# Editing an antibody Fv against a phage repressor

The target is a phage repressor, or possibly one domain of it: MKINNNLKLQREKVGLTQLEVAQKAKITERSYQYYEAGERLPNIRTALKIARILNTNCEKLFNE

The starting binder is an antibody Fv with a heavy chain (HC) and a light chain (LC): VH: EVQLVQSGAEVKKPGSSVKVSCKASGYTFTDYSYHWVRQAPGQGLEWIGEIEAETGYTNYNQKFKDRATLTVDKSTSTAYMELSSLRSEDTAVYYCARFSLGDDGEIPFSIWGQGTLVTVSS VL: DIQMTQSPSSVSASVGDRVTITCKASQGISNNLAWYQQKPGKSPKLLIYAAGNRPSGVPSRFSDSGSGTDFTLTISSLQPEDFATYFCQQYLSSTMTFGGGTKVEIK

The predicted pose of the binder on its target:
């Protein structure tokens, strides 16, 4: 079962591509795609970076 | 011994399909993802796609998305690549390679299969 | 797709020479670059990745430099067993791409 999240919704709202988010978070696009697809959870440091990049917070992104 | 062993060479006609196997041994198969890369005669390397062994999650090069299918069989520690609607320009050596994901960084293709020649001719 | 432009396409050098191969990415890839060696009839072998990470068994004469878009592989003292084709690869993008290769020939 995949892990639910709001990454794609929020990313599209702010108008960024998966690659652009990955570059800003200093991770690979592949890693970001795994997070967005719910196949993996980022570590806390990366999750905070992604939340900042997407103008939101981790509770809104990863709350079930 | 840690290794990836691929199925043997194939000769195919245009329009048909080929399925190449890649059997892992010497380590825990499901800890990794498996990527497929091809090399046409005298040419460079071209990435086809990837599959994570534990979950079956796939990611494809857009060029191949309509024709390539990656699967795994956990019980035999084997990854598969199927390529359909074959054309002469698909003639190449097809490699599988192991990829490590990690929190602090990725380890790209540290282990490769020996390659499988697929020849497409009429 | 991120294009990788590799140069030179071939080089002819003597044992003991310093050989430098360059790779340029069409956009910034940070340190998400790997170098591979491929001998005729064999699969590629990983030499270096992510700025200076050399797998066990790879000789220290292989080193790399660069970040962003401009990268180099250096063989500090060419040995007879280094006759091969070398490829760079970016793995920032999920669609991984490779340089066109550099064939190193020993005189």
């Amino acid at each position: 079962m995949k892990i639910n999240n709001n990454l794609k919704l929020q990313r599209e709202k702010v108008g960024l591509t998966q690659l652009e988010v990955a570059q800003k978070a200093k991770i690979t696009e592949r890693s970001y795609q795994y997070y967005e697809a719910g196949e993996r959870l980022p570590n806390i440091r990366t999750a905070l970076k992604i939340a900042r990049i997407l103008n939101t917070n981790c509770e809104k992104l990863f709350n079930e | 011994e840690v290794q990836l062993v691929q199925s043997g060479a194939e000769v195919k006609k245009p329009g048909s399909s080929v399925k190449v196997s890649c059997k892992a041994s010497g380590y825990t198969f499901t800890d990794y993802s498996y990527h497929w890369v091809r090399q046409a005669p005298g040419q460079g390397l071209e990435w086809i796609g990837e599959i994570e062994a534990e979950t079956g999650y796939t990611n494809y090069n857009q060029k191949f998305k309509d024709r390539a299918t990656l699967t795994v069989d956990k019980s035999t520690s084997t990854a598969y690549m199927e390529l359909s609607s074959l054309r002469s320009e698909d003639t190449a050596v097809y490699y599988c390679a192991r990829f490590s994901l990690g929190d602090d960084g990725e380890i790209p293709f540290s282990i490769w299969g020996q390659g499988t020649l697929v020849t497409v001719s009429s | 797709d991120i294009q990788m432009t590799q140069s030179p396409s071939s080089v002819s050098a003597s044992v003991g020479d310093r050989v430098t191969i360059t790779c340029k990415a069409s956009q910034g890839i940070s340190n998400n670059l790997a170098w591979y060696q491929q001998k005729p009839g064999k699969s590629p072998k990983l030499l270096i990745y992510a700025a200076g990470n050399r797998p066990s068994g790879v000789p220290s004469r292989f080193s790399d430099s660069g970040s962003g878009t401009d990268f180099t592989l250096t063989i500090s003292s060419l040995q007879p067993e280094d006759f091969a084709t070398y490829f760079c690869q970016q793995y920032l993008s999920s669609t991984m791409t490779f340089g066109g290769g550099t064939k190193v020939e020993i005189k």

Numbering runs sequentially along each chain. The target site includes helical residues Leu19, Gln23, Glu29, Arg30, Ser31, Gln33 and Tyr34, and loop residues Lys26, Ile27, Thr28, Glu39 and Arg40. All structures and effects on binding here are computed predictions, not measurements. Each mutant is built on and compared with the parent, the best design so far.

## HC aspartate 103 to glycine, LC serine 94 to proline

This pair is predicted to impair binding severely. In the parent, HC Asp103 only grazes target Asn43, while LC Ser94 hydrogen bonds to target Glu29, Arg30 and Gln33. The mutant cannot be placed reliably. Proline lacks both a hydroxyl and a backbone NH, a plausible cause, though the edits are not separated.

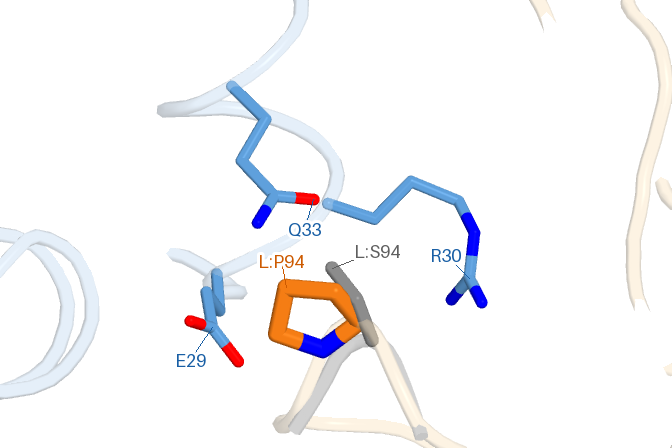
LC serine 94 (gray) to proline (orange), overlaid on the parent's pose, with target Glu29, Arg30 and Gln33 in blue. Dashes in these pictures mark polar contacts in a single prediction; only those that persist from model to model count as bonds in the text.

## HC glutamate 52 to aspartate

Shortening this acid is predicted to improve binding. HC Glu52 rests against target Tyr34 but lies near the like charge of target Glu39. Aspartate keeps the packing and forms a salt bridge with target Arg40, apparently trading repulsion for attraction. This mutant becomes the parent.

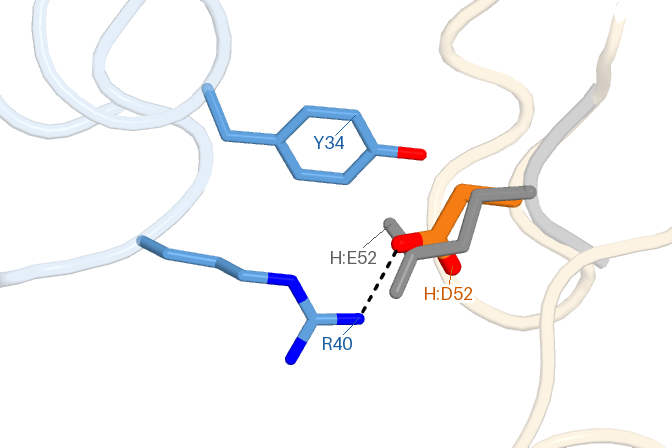
HC glutamate 52 to aspartate, with target Tyr34 and Arg40.

## HC serine 33 to arginine, LC tyrosine 91 to arginine

The double mutant ranks far lower. HC Ser33 makes only glancing contact with target Tyr34, as LC Tyr91 does with target Thr28 and Arg30. No dependable complex emerges with the arginines, perhaps because long cations are unwelcome near target Arg30.

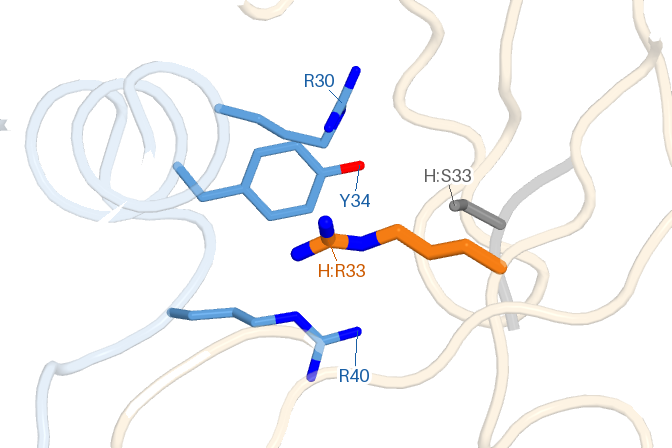
HC serine 33 to arginine, with target Arg30, Tyr34 and Arg40.

## LC leucine 92 to valine

With valine, the modelled interaction gets much weaker. LC Leu92 lies against target Leu19 and Gln23, and its backbone hydrogen bonds to that of target Glu29. The mutant's docking is uncertain. Shorter and branched nearer the main chain, valine may miss the packing or disturb the backbone bond.

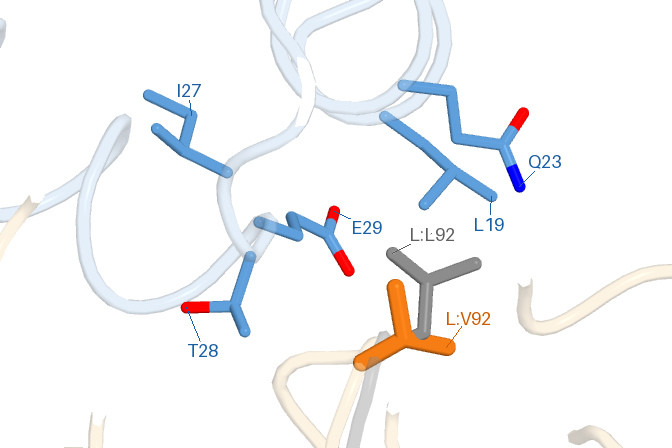
LC leucine 92 to valine, with target Leu19, Gln23 and Glu29.

## HC glutamate 106 to asparagine, LC leucine 92 to tyrosine

Together these come out far behind in the prediction. The parent's HC Glu106 hydrogen bonds to target Thr28 and Ser31. Asparagine may not reach them, and tyrosine may crowd the leucine's place beside target Gln23. Without a trustworthy structure, neither explanation can be singled out.

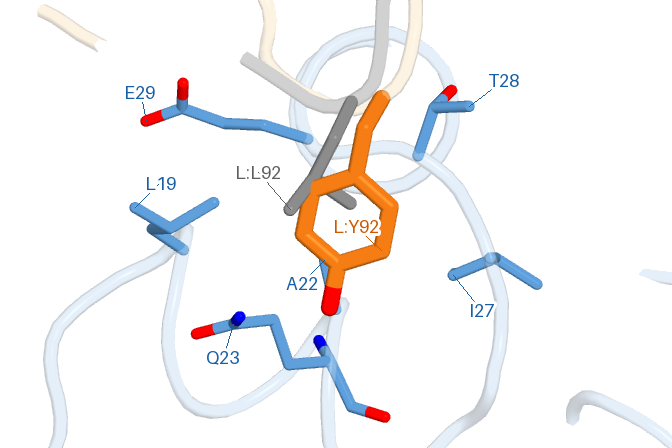
LC leucine 92 to tyrosine, overlaid on the parent's pose, with target Leu19, Gln23 and Glu29.

## HC tyrosine 57 to arginine, HC phenylalanine 99 to tyrosine

These edits are expected to enhance affinity, and both carry forward. HC Tyr57 covers target Tyr34, Ala37 and Glu39; arginine keeps the Tyr34 contact and forms a salt bridge with Glu39. Either ring at HC 99 packs against target Arg30. HC Asp52 gains a hydrogen bond to target Tyr34, while HC Thr55 and Asn59 lose theirs to target Glu39 and Gln33. The new charge pair may help, but either edit could contribute.

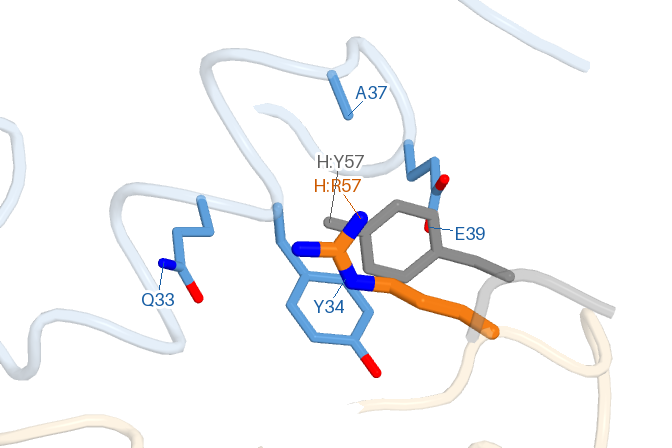
HC tyrosine 57 to arginine, with target Tyr34, Ala37 and Glu39.

## HC tyrosine 99 to glutamate, HC leucine 101 to aspartate

The two acids are expected to reduce affinity sharply. Both parent residues pack against target Arg30, and HC Leu101 also meets target Tyr34. HC Glu99 forms salt bridges with target Arg40 and Arg30, but HC Asp101 finds no stable partner, and HC Glu106 releases target Thr28 and Ser31. Charge pairing seems a poor substitute for what is lost.

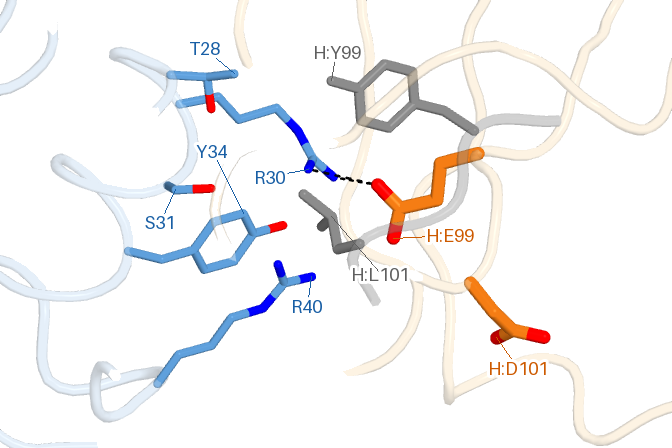
HC tyrosine 99 to glutamate and leucine 101 to aspartate, with target Arg30, Tyr34 and Arg40.

## HC leucine 101 to aspartate

Alone, this edit ranks lower than the parent. Aspartate forms salt bridges with target Arg30 and Arg40, giving up leucine's packing and its backbone hydrogen bond to Arg40. Nonpolar contact appears to be worth more here. The setback is smaller than with both acids, suggesting that HC Glu99 adds a cost in that pair.

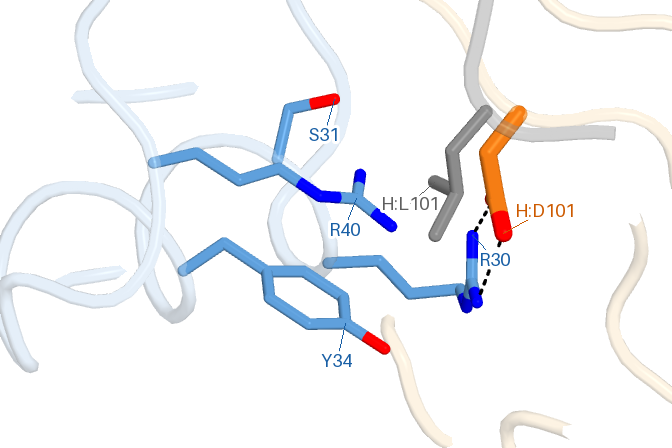
HC leucine 101 to aspartate, with target Arg30, Tyr34 and Arg40.

## HC glutamate 50 to tyrosine, LC serine 94 to lysine

The modelled interaction weakens greatly with this pair. Tyrosine still touches target Arg30 but cannot keep HC Glu50's salt bridge to it. Lysine retains LC Ser94's backbone bond to target Glu29 and loses the bonds to Arg30 and Gln33. Other binder residues pick up contacts with Arg30, apparently without compensating.

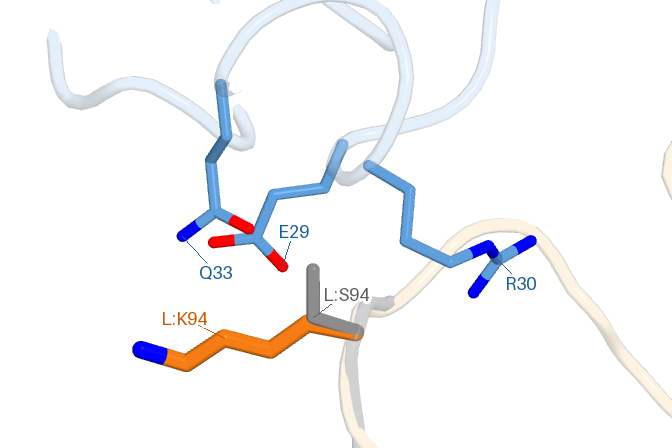
LC serine 94 to lysine, with target Glu29, Arg30 and Gln33.

## HC arginine 57 to tyrosine, LC serine 94 to asparagine

This mutant comes out behind in the prediction. Restoring tyrosine exchanges the salt bridge with target Glu39 for broader packing, while asparagine preserves serine's hydrogen bonds to target Glu29, Arg30 and Gln33. That points toward the lost charge pair, without isolating it.

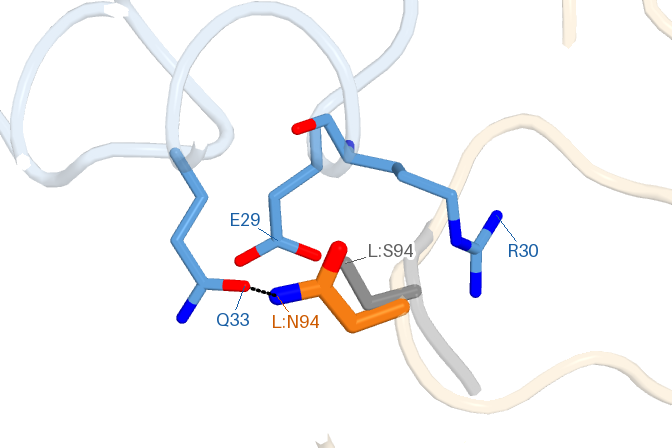
LC serine 94 to asparagine, with target Glu29, Arg30 and Gln33.

## LC asparagine 32 to tyrosine

With tyrosine here, the modelled interaction gets stronger. Asparagine scarcely reaches target Ile27 and Thr28. Tyrosine lies across both and target Lys26, and hydrogen bonds to the Lys26 backbone, probably filling underused space along this loop. Elsewhere, HC Tyr99 gains a hydrogen bond to target Arg30 and LC Gln27 one to target Gln23, although LC Leu92 leaves target Leu19. The edit joins the parent.

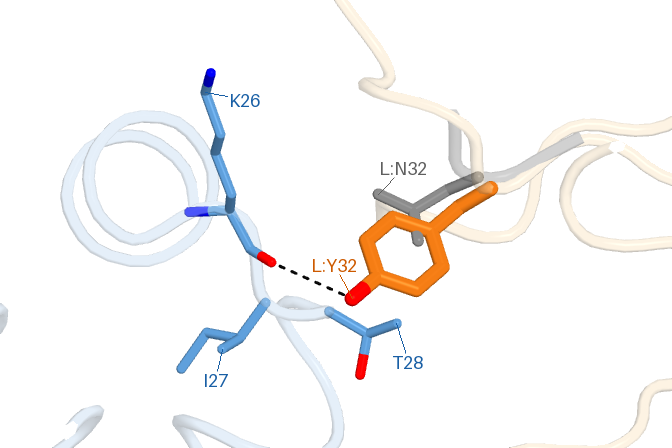
LC asparagine 32 to tyrosine, with target Lys26, Ile27 and Thr28.

## HC tyrosine 99 to tryptophan

The larger ring is predicted to impair binding. It still packs against target Arg30 but loses tyrosine's hydrogen bond to it. HC Glu106 also loses its bond to target Ser31, so the extra bulk may unsettle neighbouring contacts.

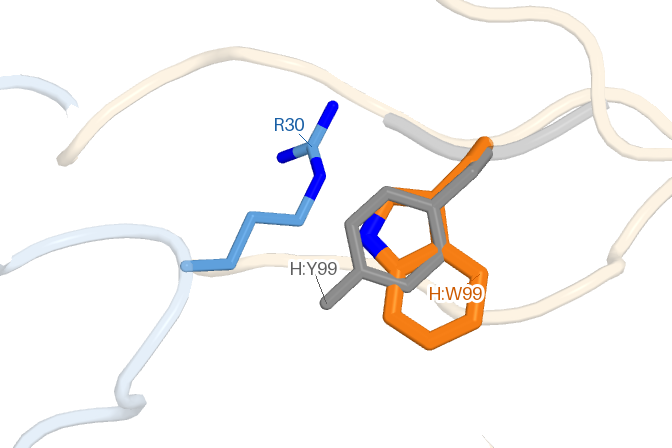
HC tyrosine 99 to tryptophan, with target Arg30.

## HC glutamate 50 to aspartate, LC tyrosine 32 to arginine

Reduced affinity is expected from this combination. Aspartate keeps the salt bridge with target Arg30 but not glutamate's packing, and HC Tyr99 loses its hold on Arg30 too. Of LC Tyr32's contacts, arginine retains only target Thr28. Either loss of close fit could explain the result.

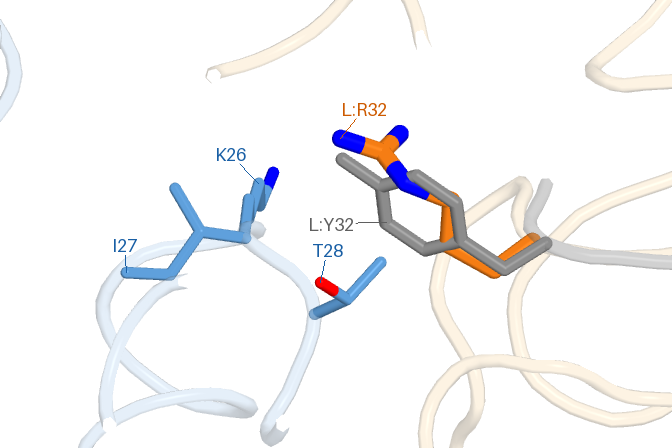
LC tyrosine 32 to arginine, with target Lys26, Ile27 and Thr28.

## HC aspartate 52 to leucine

The leucine mutant ranks lower. Packing against target Tyr34 and Arg40 replaces aspartate's hydrogen bond to Tyr34, and the salt bridge between HC Arg57 and target Glu39 disappears. A small polar residue seems to support this network better.

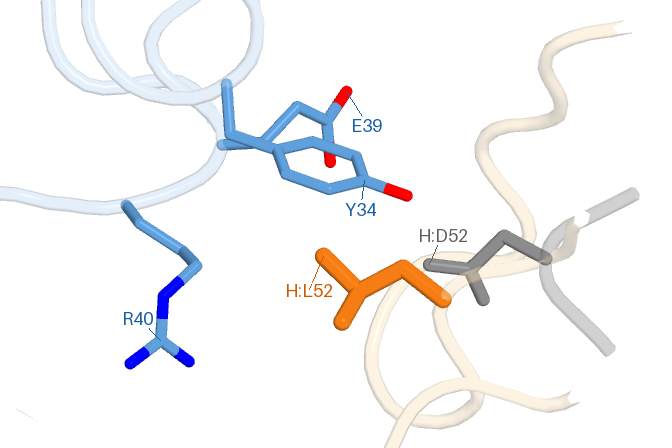
HC aspartate 52 to leucine, with target Tyr34, Glu39 and Arg40.

## LC leucine 92 to proline

Proline falls far behind in the prediction. Leucine contacts target Gln23 and pairs backbone to backbone with target Glu29, whereas the mutant has no credible binding orientation. Proline's constrained ring may distort this stretch of the binder's loop.

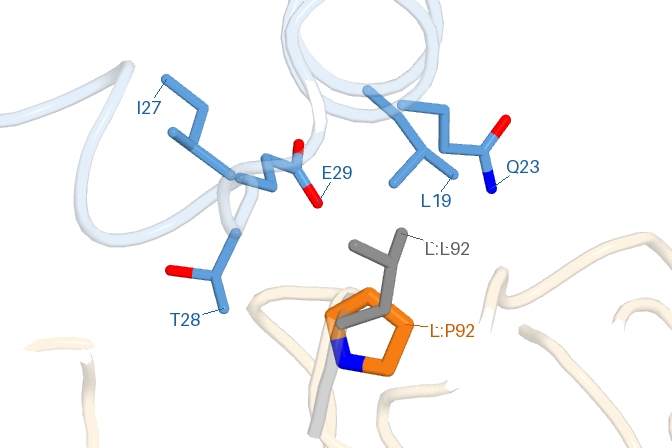
LC leucine 92 to proline, with target Leu19, Gln23 and Glu29.

## HC leucine 101 to glutamine, HC glutamate 106 to leucine

These edits are predicted to impair binding greatly. Glutamine hydrogen bonds to target Arg40 but gives up leucine's packing there and on target Tyr34. HC Leu106 makes no lasting contact where glutamate bonds to target Thr28 and Ser31. Both positions may now be mismatched in polarity, and the parent stays unchanged.

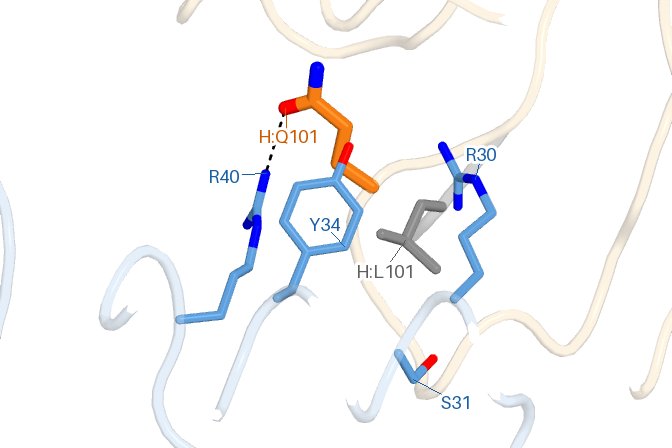
HC leucine 101 to glutamine, with target Arg30, Tyr34 and Arg40.

## The resulting design

The best design carries HC glutamate 52 to aspartate, HC tyrosine 57 to arginine, HC phenylalanine 99 to tyrosine and LC asparagine 32 to tyrosine. It ranks far higher than the start, with a confidently predicted interface.

Its sequence is: VH: EVQLVQSGAEVKKPGSSVKVSCKASGYTFTDYSYHWVRQAPGQGLEWIGEIDAETGRTNYNQKFKDRATLTVDKSTSTAYMELSSLRSEDTAVYYCARYSLGDDGEIPFSIWGQGTLVTVSS VL: DIQMTQSPSSVSASVGDRVTITCKASQGISNYLAWYQQKPGKSPKLLIYAAGNRPSGVPSRFSDSGSGTDFTLTISSLQPEDFATYFCQQYLSSTMTFGGGTKVEIK

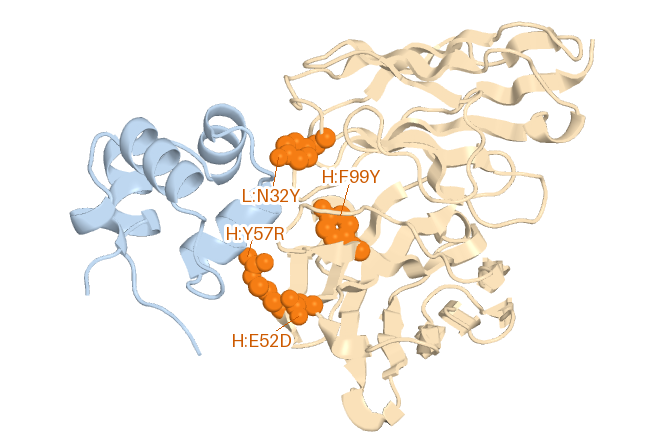
The whole final complex, target pale blue and binder pale orange, with side chains that differ from the start as orange spheres.

## What this target wants from a binder

The predictions favor surrounding target Arg30 with both charge and packing, from glutamate at HC 50 and tyrosine at HC 99. Around target Tyr34, Glu39 and Arg40, they favor a short acid at HC 52, leucine at HC 101 and probably arginine at HC 57. The support for HC 50, 57 and 106 and LC 94 comes only from paired edits.

Along target Lys26 to Thr28, the preferred partner is tyrosine at LC 32, with glutamate at HC 106 bonding to target Thr28 and Ser31. Leucine at LC 92 and a small polar residue at LC 94 hold the binder's backbone against target Glu29 and Arg30.

The predictions argue against proline in that LC loop, replacing LC Leu92, enlarging HC Tyr99, and adding arginines together at HC 33 and LC 91. They also disfavor trading the packing at HC 99 and 101 for acids, even when new salt bridges form.